# Editing a nanobody against an HTH crp-type domain-containing protein

The target is an HTH crp-type domain-containing protein from Eubacteriales.

Target sequence, possibly one domain of the protein: MLNIVSMKNISLTQKIEFTSKRTTREKLLAYLATEAKKSGSSHFCIPFNRQELADYLSVERSAMSAELSKLRDDGVLKFHKNQFDLL

Starting nanobody, numbered sequentially rather than by an antibody scheme: QVQLVESGGGLVQVGGSLRLSCVVSGSTLIIIREGWYRQAPGKRREMVADILGETIIEYAGSVKGRFTISRDNAKKTSYLQMNNVKPEDTGVYYCRLLASGLYWGQGTQVTVSS

Modelled complex:
């Protein structure tokens, strides 16, 4: 059940998502952004190990691990176990 | 393809004000994080102001209380309002976007004159 303001925002977001495919990188970043918002901080923990996260996002574990490494090497984020920092 | 275009840079007197704009074009993705960075001559690029999501705002200590970051979602534009500028605020200002990847604008020069 959505209020009018929520439906307007969801409609625009849904239209964008319907017209594009999400890559492993995009799924991972969207998830981490959501967790950061929930925690109110760019430093947070997630409730998944790597296999659980890959399953949750419906992506291959190896592809997700590679993307995490690329994001770290690019200075986008840091991580240790389930602890993340969006930089 | 995502592009960031800064504008509003230029010459400003010490104690004066300047407003920088960053227009995001080509984006079809959820914006995770948007911010402003600057690079003074001979210095490393440093964060000035940042918005995580739409509500979590962070400032460098050197600009807190003087600079304000804001966003107009309808115009896909972020703003950096620079008030009470100081000589150390001189540098190239870059907008930075985290979305499907990490994107940078080309930079806009801000020069604070005495």
């Amino acid at each position: 059940m959505l209020n009018i303001v929520s439906m307007k925002n969801i409609s625009l977001t849904q239209k964008i998502e319907f017209t594009s495919k999400r890559t492993t990188r995009e799924k991972l970043l969207a998830y981490l952004a959501t967790e950061a918002k929930k925690s109110g901080s760019s430093h947070f923990c997630i409730p998944f190990n790597r296999q659980e996260l890959a399953d949750y996002l419906s992506v291959e574990r190896s592809a997700m691990s590679a993307e995490l490494s690329k994001l770290r090497d690019d200075g986008v984020l840091k991580f240790h176990k389930n602890q993340f920092d969006l930089l | 393809q995502v592009q960031l275009v800064e504008s509003g840079g230029g010459l400003v007197q010490v104690g004066g004000s300047l407003r920088l704009s960053c227009v995001v074009s080509g984006s079809t993705l959820i914006i995770i994080r948007e911010g402003w960075y600057r690079q003074a001559p001979g210095k490393r690029r440093e964060m000035v102001a940042d918005i995580l999501g739409e509500t979590i705002i962070e400032y460098a200590g050197s600009v807190k209380g003087r600079f304000t970051i804001s966003r107009d979602n309808a115009k896909k534009t972020s703003y950096l309002q620079m008030n009470n500028v100081k000589p150390e605020d001189t540098g190239v200002y870059y907008c930075r976007l985290l979305a499907s990847g990490l994107y940078w604008g080309q930079g806009t020069q801000v020069t604070v004159s005495s």

All structures and outcomes here are computed predictions, and none has been measured in an experiment.

## I32L

Binder Ile32, in CDR1, rests against Leu29 and Ala33 on a target helix. What happens when it becomes its isomer, leucine?

Predicted binding is greatly improved, and this mutant becomes the parent, the design on which further edits are made. Leu32 keeps both contacts and also reaches target Leu86, probably because branching farther from the backbone fits this nonpolar patch better.

The nanobody also shifts. Its Ile30 gains contact with target Leu29 and Ala30, its Leu52 trades target Ala36 for Ser41, and its Ser100 leaves target Glu26.

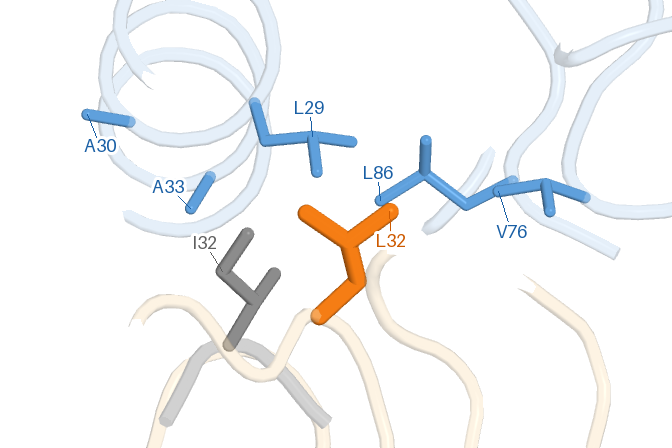
Close-up of I32L, with the old side chain gray, the new one orange, and target Leu29, Ala30, Ala33, Val76 and Leu86 blue. Throughout, dashed lines are the polar contacts of just the one model drawn; only those that persist from model to model count as bonds in the text.

## L52R

In CDR2, binder Leu52 lies against Ser41 and Ser42 of a target loop. How does arginine fare beside these polar residues?

L52R is predicted to weaken binding sharply, and the mutant has no reliable placement on the target. Polar neighbors need not welcome a charge: the site may depend on leucine's compact shape and lack room for arginine.

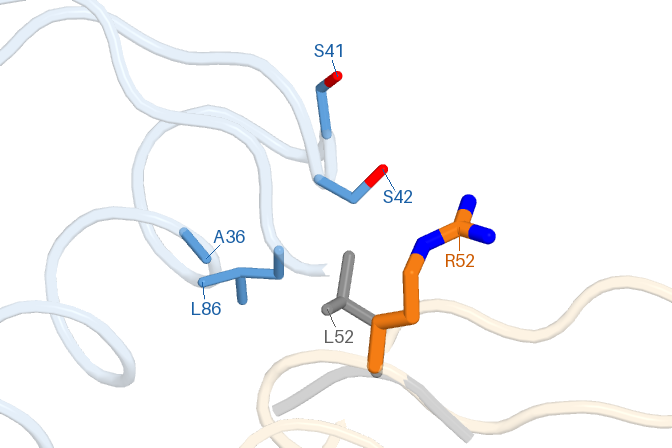
L52R beside target Ala36, Ser41, Ser42 and Leu86.

## A99S

Binder Ala99, in CDR3, only grazes target Leu29, Leu71 and Val76. Does serine's added hydroxyl make a difference?

Predicted binding is essentially unchanged, so the parent keeps alanine. Ser99 still brushes target Leu29 and Val76 and gains no hydrogen bond to the target. The contact seems too light for this small change to matter.

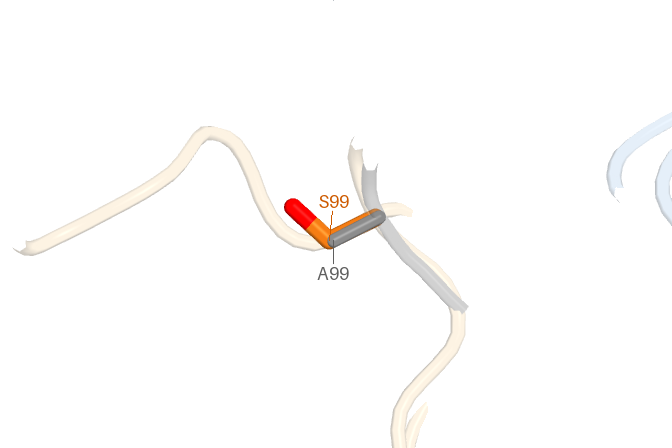
Close-up of A99S, with no target residue near enough to be drawn.

## S100D

Binder Ser100, in CDR3, forms a backbone hydrogen bond with target Arg25. What does a negatively charged aspartate do near that arginine?

Predicted affinity stays about the same, and the edit is not kept. Asp100 makes the same backbone bond, which presumably depends little on the side chain. No salt bridge appears, despite the opposite charges.

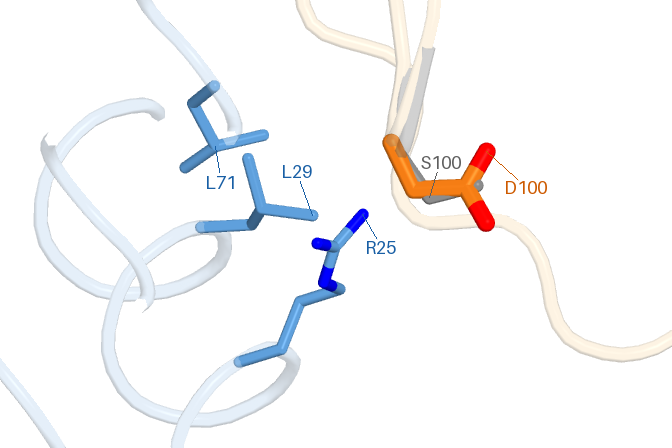
S100D with target Arg25, Leu29 and Leu71.

## R33K

From CDR1, binder Arg33 hydrogen-bonds to the backbone of Leu86 in a target strand. What follows from swapping it for lysine, also long and positive?

Predicted binding is about level with the parent's, and arginine stays. Lys33 hydrogen-bonds to target Ser42 instead and leans on target Leu86, while binder Leu52 loses contact with that serine. The gains and losses appear to balance.

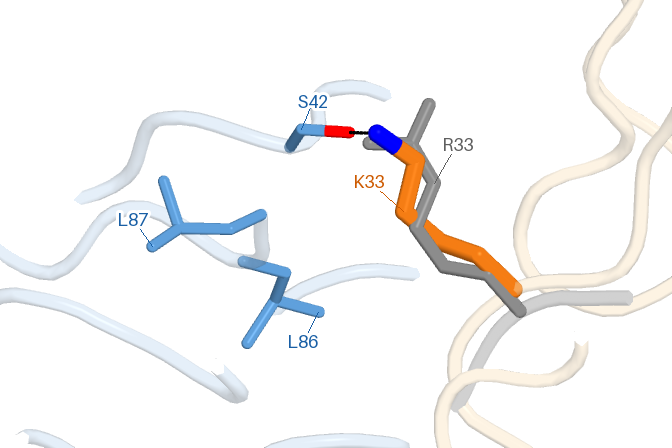
R33K alongside target Ser42, Leu86 and Leu87.

## G101V

Binder Gly101, in CDR3, has only a glancing contact with target Val76. What is the effect of placing a valine here?

Predicted affinity is much lower. Val101 skims target Arg25, Asp74 and Val76 without settling against any of them. Valine branches right next to the backbone and may strain the loop, though the contacts alone do not explain the loss.

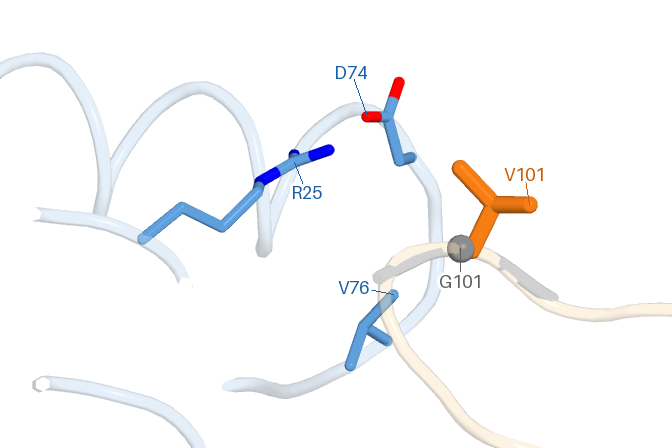
G101V near target Arg25, Asp74 and Val76.

## I30T

In the parent, CDR1 residue Ile30 sits against target Leu29 and Ala30. How does the smaller, more polar threonine compare?

There is no clear change in predicted binding, so isoleucine remains. Thr30 holds on to target Leu29 but lets go of Ala30, suggesting that the latter contact contributes little.

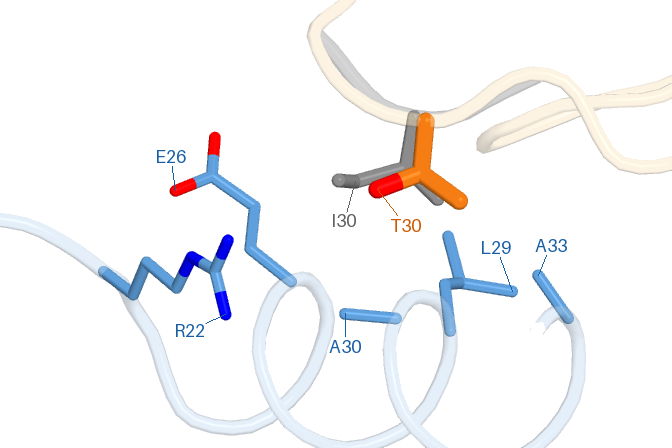
I30T with target Arg22, Glu26, Leu29, Ala30 and Ala33.

## R33Y

Binder Arg33 still makes its hydrogen bond to the backbone of target Leu86. What if tyrosine, an aromatic hydrogen-bond donor, takes its place?

Predicted binding is strongly reduced, and no dependable bound arrangement emerges. Since lysine is tolerated, the position may need a positive charge or a flexible chain that can aim its donor group. Tyrosine offers neither.

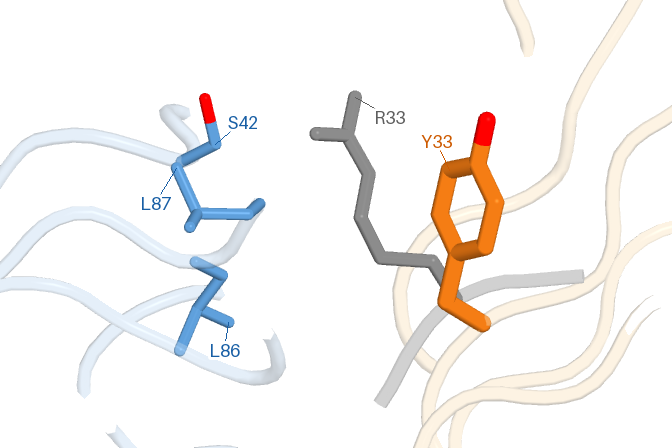
The R33Y mutant laid onto the parent's pose, with target Ser42, Leu86 and Leu87.

## L102F

Binder Leu102, in CDR3, lightly brushes target Asp74, Gly75 and Val76. What does the broader ring of phenylalanine do here?

The edit is predicted to weaken binding considerably. Phe102 does lie against target Gly75 and Leu87, so the contacts give no obvious reason. The ring might disturb the way CDR3 sits on the target.

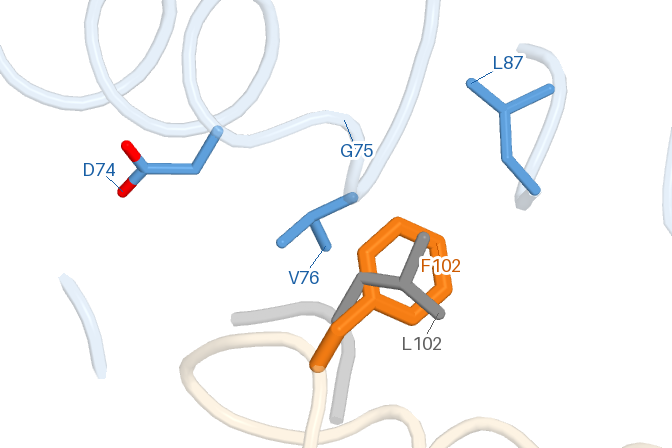
L102F beside target Asp74, Gly75, Val76 and Leu87.

## L98D

Binder Leu98, in CDR3, nestles against target Val76, Leu86 and Leu87. How does the interface respond to aspartate, similarly branched but shorter and charged?

Predicted affinity is far lower, and the mutant finds no convincing position on the target. Aspartate probably gives up nonpolar packing while putting a charge among side chains that cannot compensate for its loss of water.

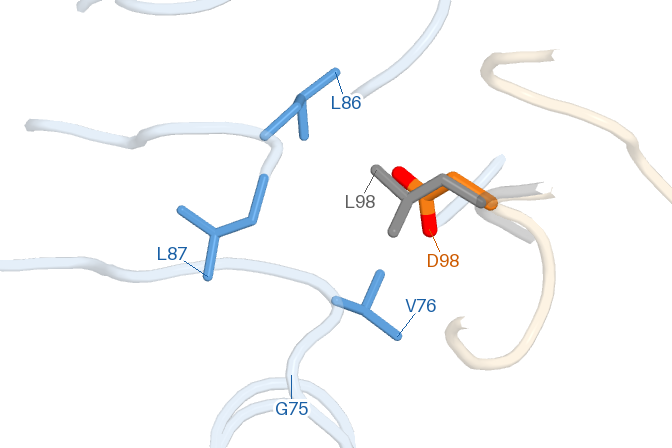
The L98D mutant overlaid on the parent's pose, with target Gly75, Val76, Leu86 and Leu87.

## R96Y

At the start of CDR3, binder Arg96 hydrogen-bonds to the backbone of target Leu87. What comes of changing it to tyrosine?

Predicted binding is greatly reduced, leaving the bound arrangement uncertain. Arginine's reach and charge may suit the backbone oxygens at this end of the modelled target chain, although one substitution cannot tell those properties apart.

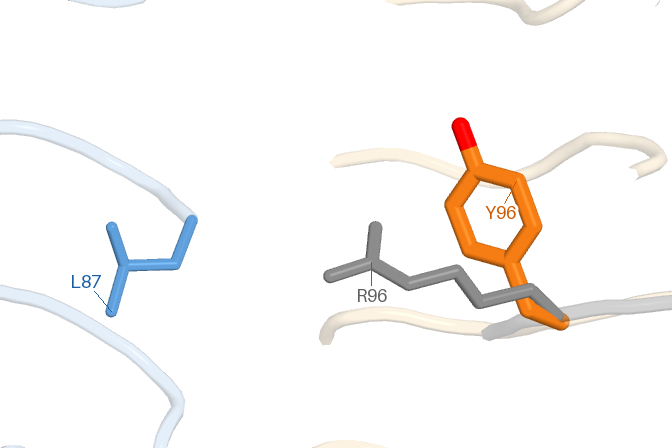
The R96Y mutant placed on the parent's pose, next to target Leu87.

## G53Y

Binder Gly53, in CDR2, makes only faint contact with Lys37 on the target helix. What happens when tyrosine supplies a side chain?

This mutant has much lower predicted affinity than the parent. Tyr53 meets target Ala33 and Lys37, added contacts that do not account for the drop. The long, rigid ring may be awkward to accommodate so close to the helix.

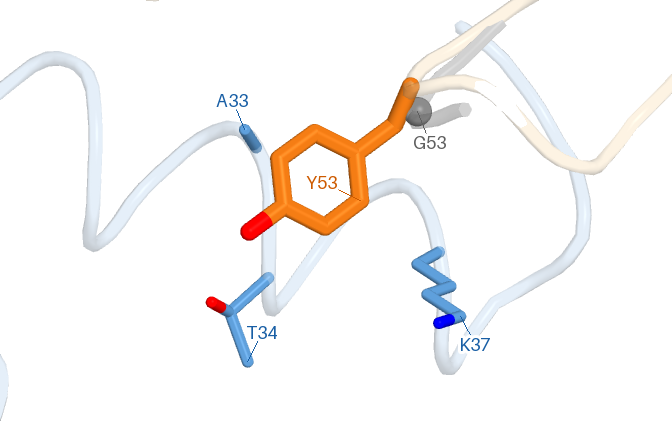
G53Y with target Ala33, Thr34 and Lys37.

## L98Y

Binder Leu98 contacts the nonpolar cluster of target Val76, Leu86 and Leu87. How does a larger, aromatic tyrosine fare there?

L98Y is predicted to weaken binding severely, with no trustworthy placement of the nanobody. Together with L98D, this suggests a site that is selective about both size and polarity, and that leucine matches well.

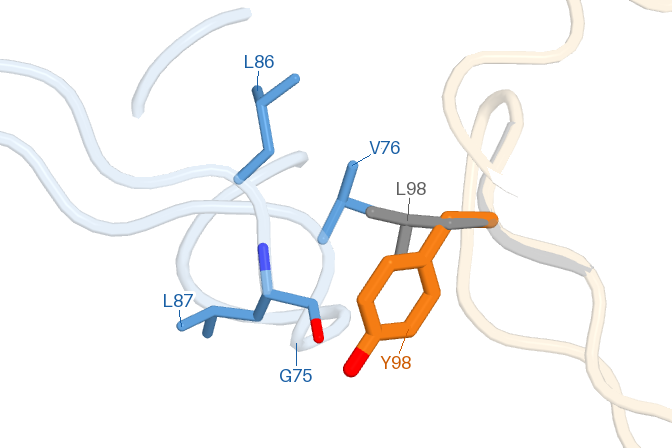
The L98Y mutant superimposed on the parent's pose, with target Gly75, Val76, Leu86 and Leu87.

## G53V

Binder Gly53 remains just within reach of target Lys37. What does valine do in this position?

Predicted binding is improved, and I32L+G53V becomes the parent. Val53 fits against target Ala33, Ala36 and Lys37. A compact nonpolar group probably complements the alanine methyls and the hydrocarbon stem of the lysine. The contrast with tyrosine suggests that there is space to fill here, but only a little.

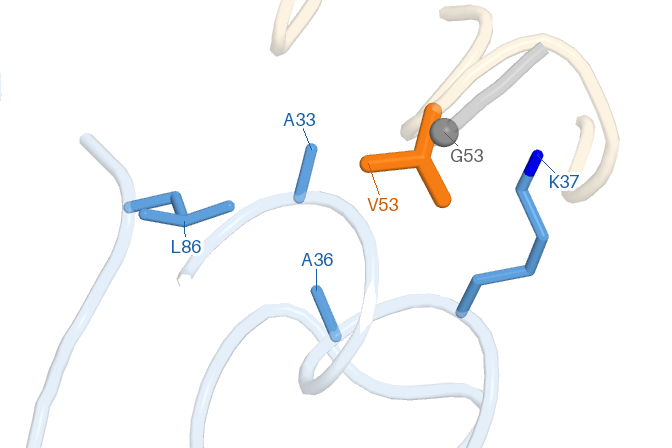
G53V beside target Ala33, Ala36, Lys37 and Leu86.

## R33S

In this parent too, binder Arg33 bonds to the backbone of target Leu86. What results from substituting a short, polar serine?

Predicted binding is reduced by a wide margin. Ser33 has no lasting contact with the target, the nanobody shifts, and binder Leu29 and Ile30 both lose touch with target Glu26. With lysine tolerated and tyrosine and serine disfavored, a long, flexible, positive side chain seems to help hold CDR1 in place.

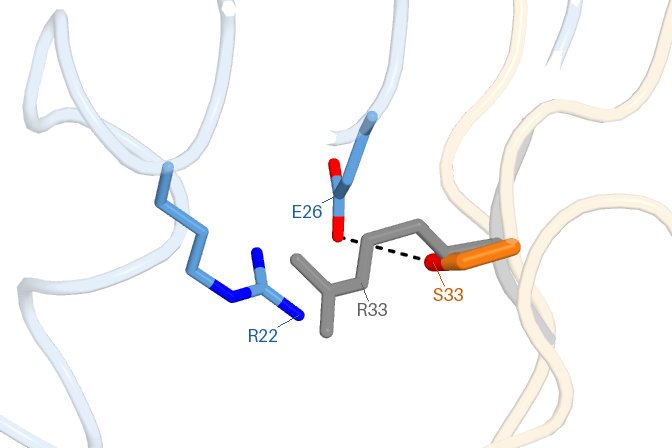
R33S, with the parent laid onto the mutant's pose and target Arg22 and Glu26 drawn.

## S100D again

Binder Ser100 retains its backbone hydrogen bond with target Arg25. How does aspartate behave in the current parent?

Once more, predicted binding is effectively unchanged, and serine stays. Asp100 preserves the bond, supporting the idea that this position works mainly through its backbone.

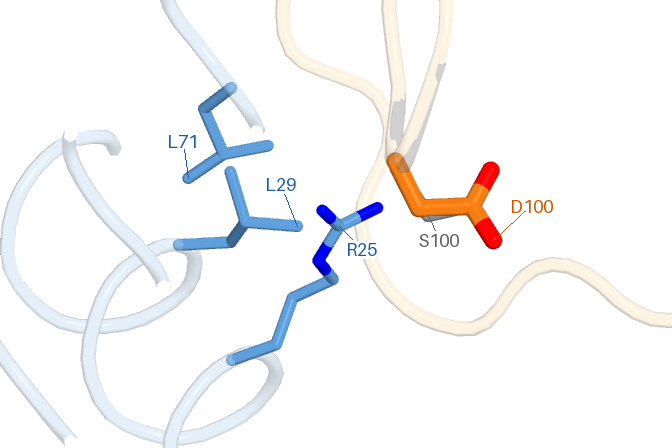
S100D near target Arg25, Leu29 and Leu71.

## G101Y

Binder Gly101 still only skirts target Val76. What happens with tyrosine at this point in CDR3?

Predicted affinity is about the same, so the parent keeps glycine. Tyr101 rests against target Asp74 with no evident net benefit. Because this large residue is tolerated, bulk alone is unlikely to explain the G101V result. Branching next to the backbone is a more plausible cause, though the two mutants come from different parents.

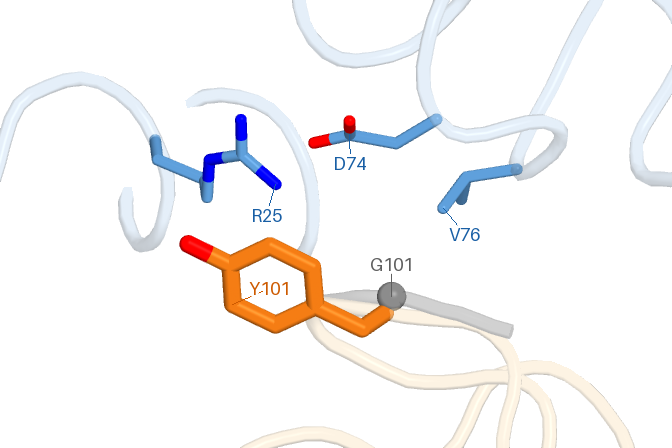
G101Y with target Arg25, Asp74 and Val76.

## The resulting design

The best design overall is I32L+G53V. Its predicted affinity is much higher than that of the starting nanobody, and its modelled interface is well defined.

Its sequence is: QVQLVESGGGLVQVGGSLRLSCVVSGSTLIILREGWYRQAPGKRREMVADILVETIIEYAGSVKGRFTISRDNAKKTSYLQMNNVKPEDTGVYYCRLLASGLYWGQGTQVTVSS

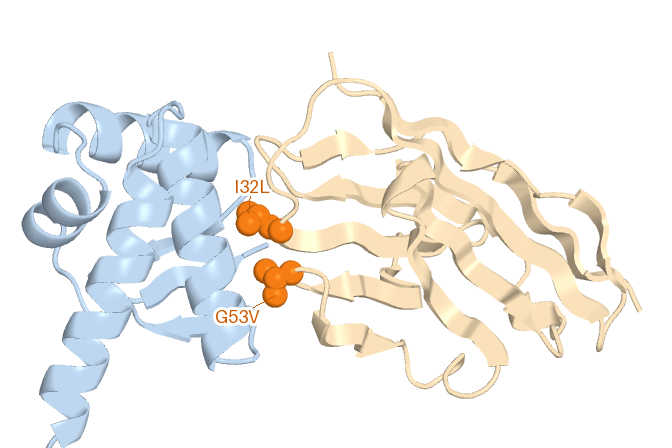
The whole final complex, with the target pale blue, the binder pale orange, and the side chains changed by I32L+G53V as orange spheres.

## What this target wants from a binder

The predictions favor modestly sized nonpolar side chains at three binder positions. Leu32 bridges target Leu29, Ala33 and Leu86, and Val53 covers target Ala33, Ala36 and Lys37. Leu98 sits against target Val76, Leu86 and Leu87.

Beside this packing, they favor long, positive hydrogen-bond donors. Binder Arg33 and Arg96 reach the backbone of target Leu86 and Leu87, respectively, and lysine is an acceptable alternative at position 33.

Binder Leu52 is best left against target Ser41 and Ser42, judging by its one replacement. Binder Leu29, Thr55 and Ile56 touch target Glu26, Lys37 and Gly40, respectively, but their importance is untested. The binder tolerates threonine at 30, serine at 99, aspartate at 100 and tyrosine at 101, each without a predicted gain.

The predictions argue against charge in place of binder Leu52 or Leu98, serine at 33 and valine at 101. They also disfavor tyrosine at 33, 53, 96 or 98 and phenylalanine at 102, even where the ring adds contacts. On this surface, they favor a close match of shape over extra bulk.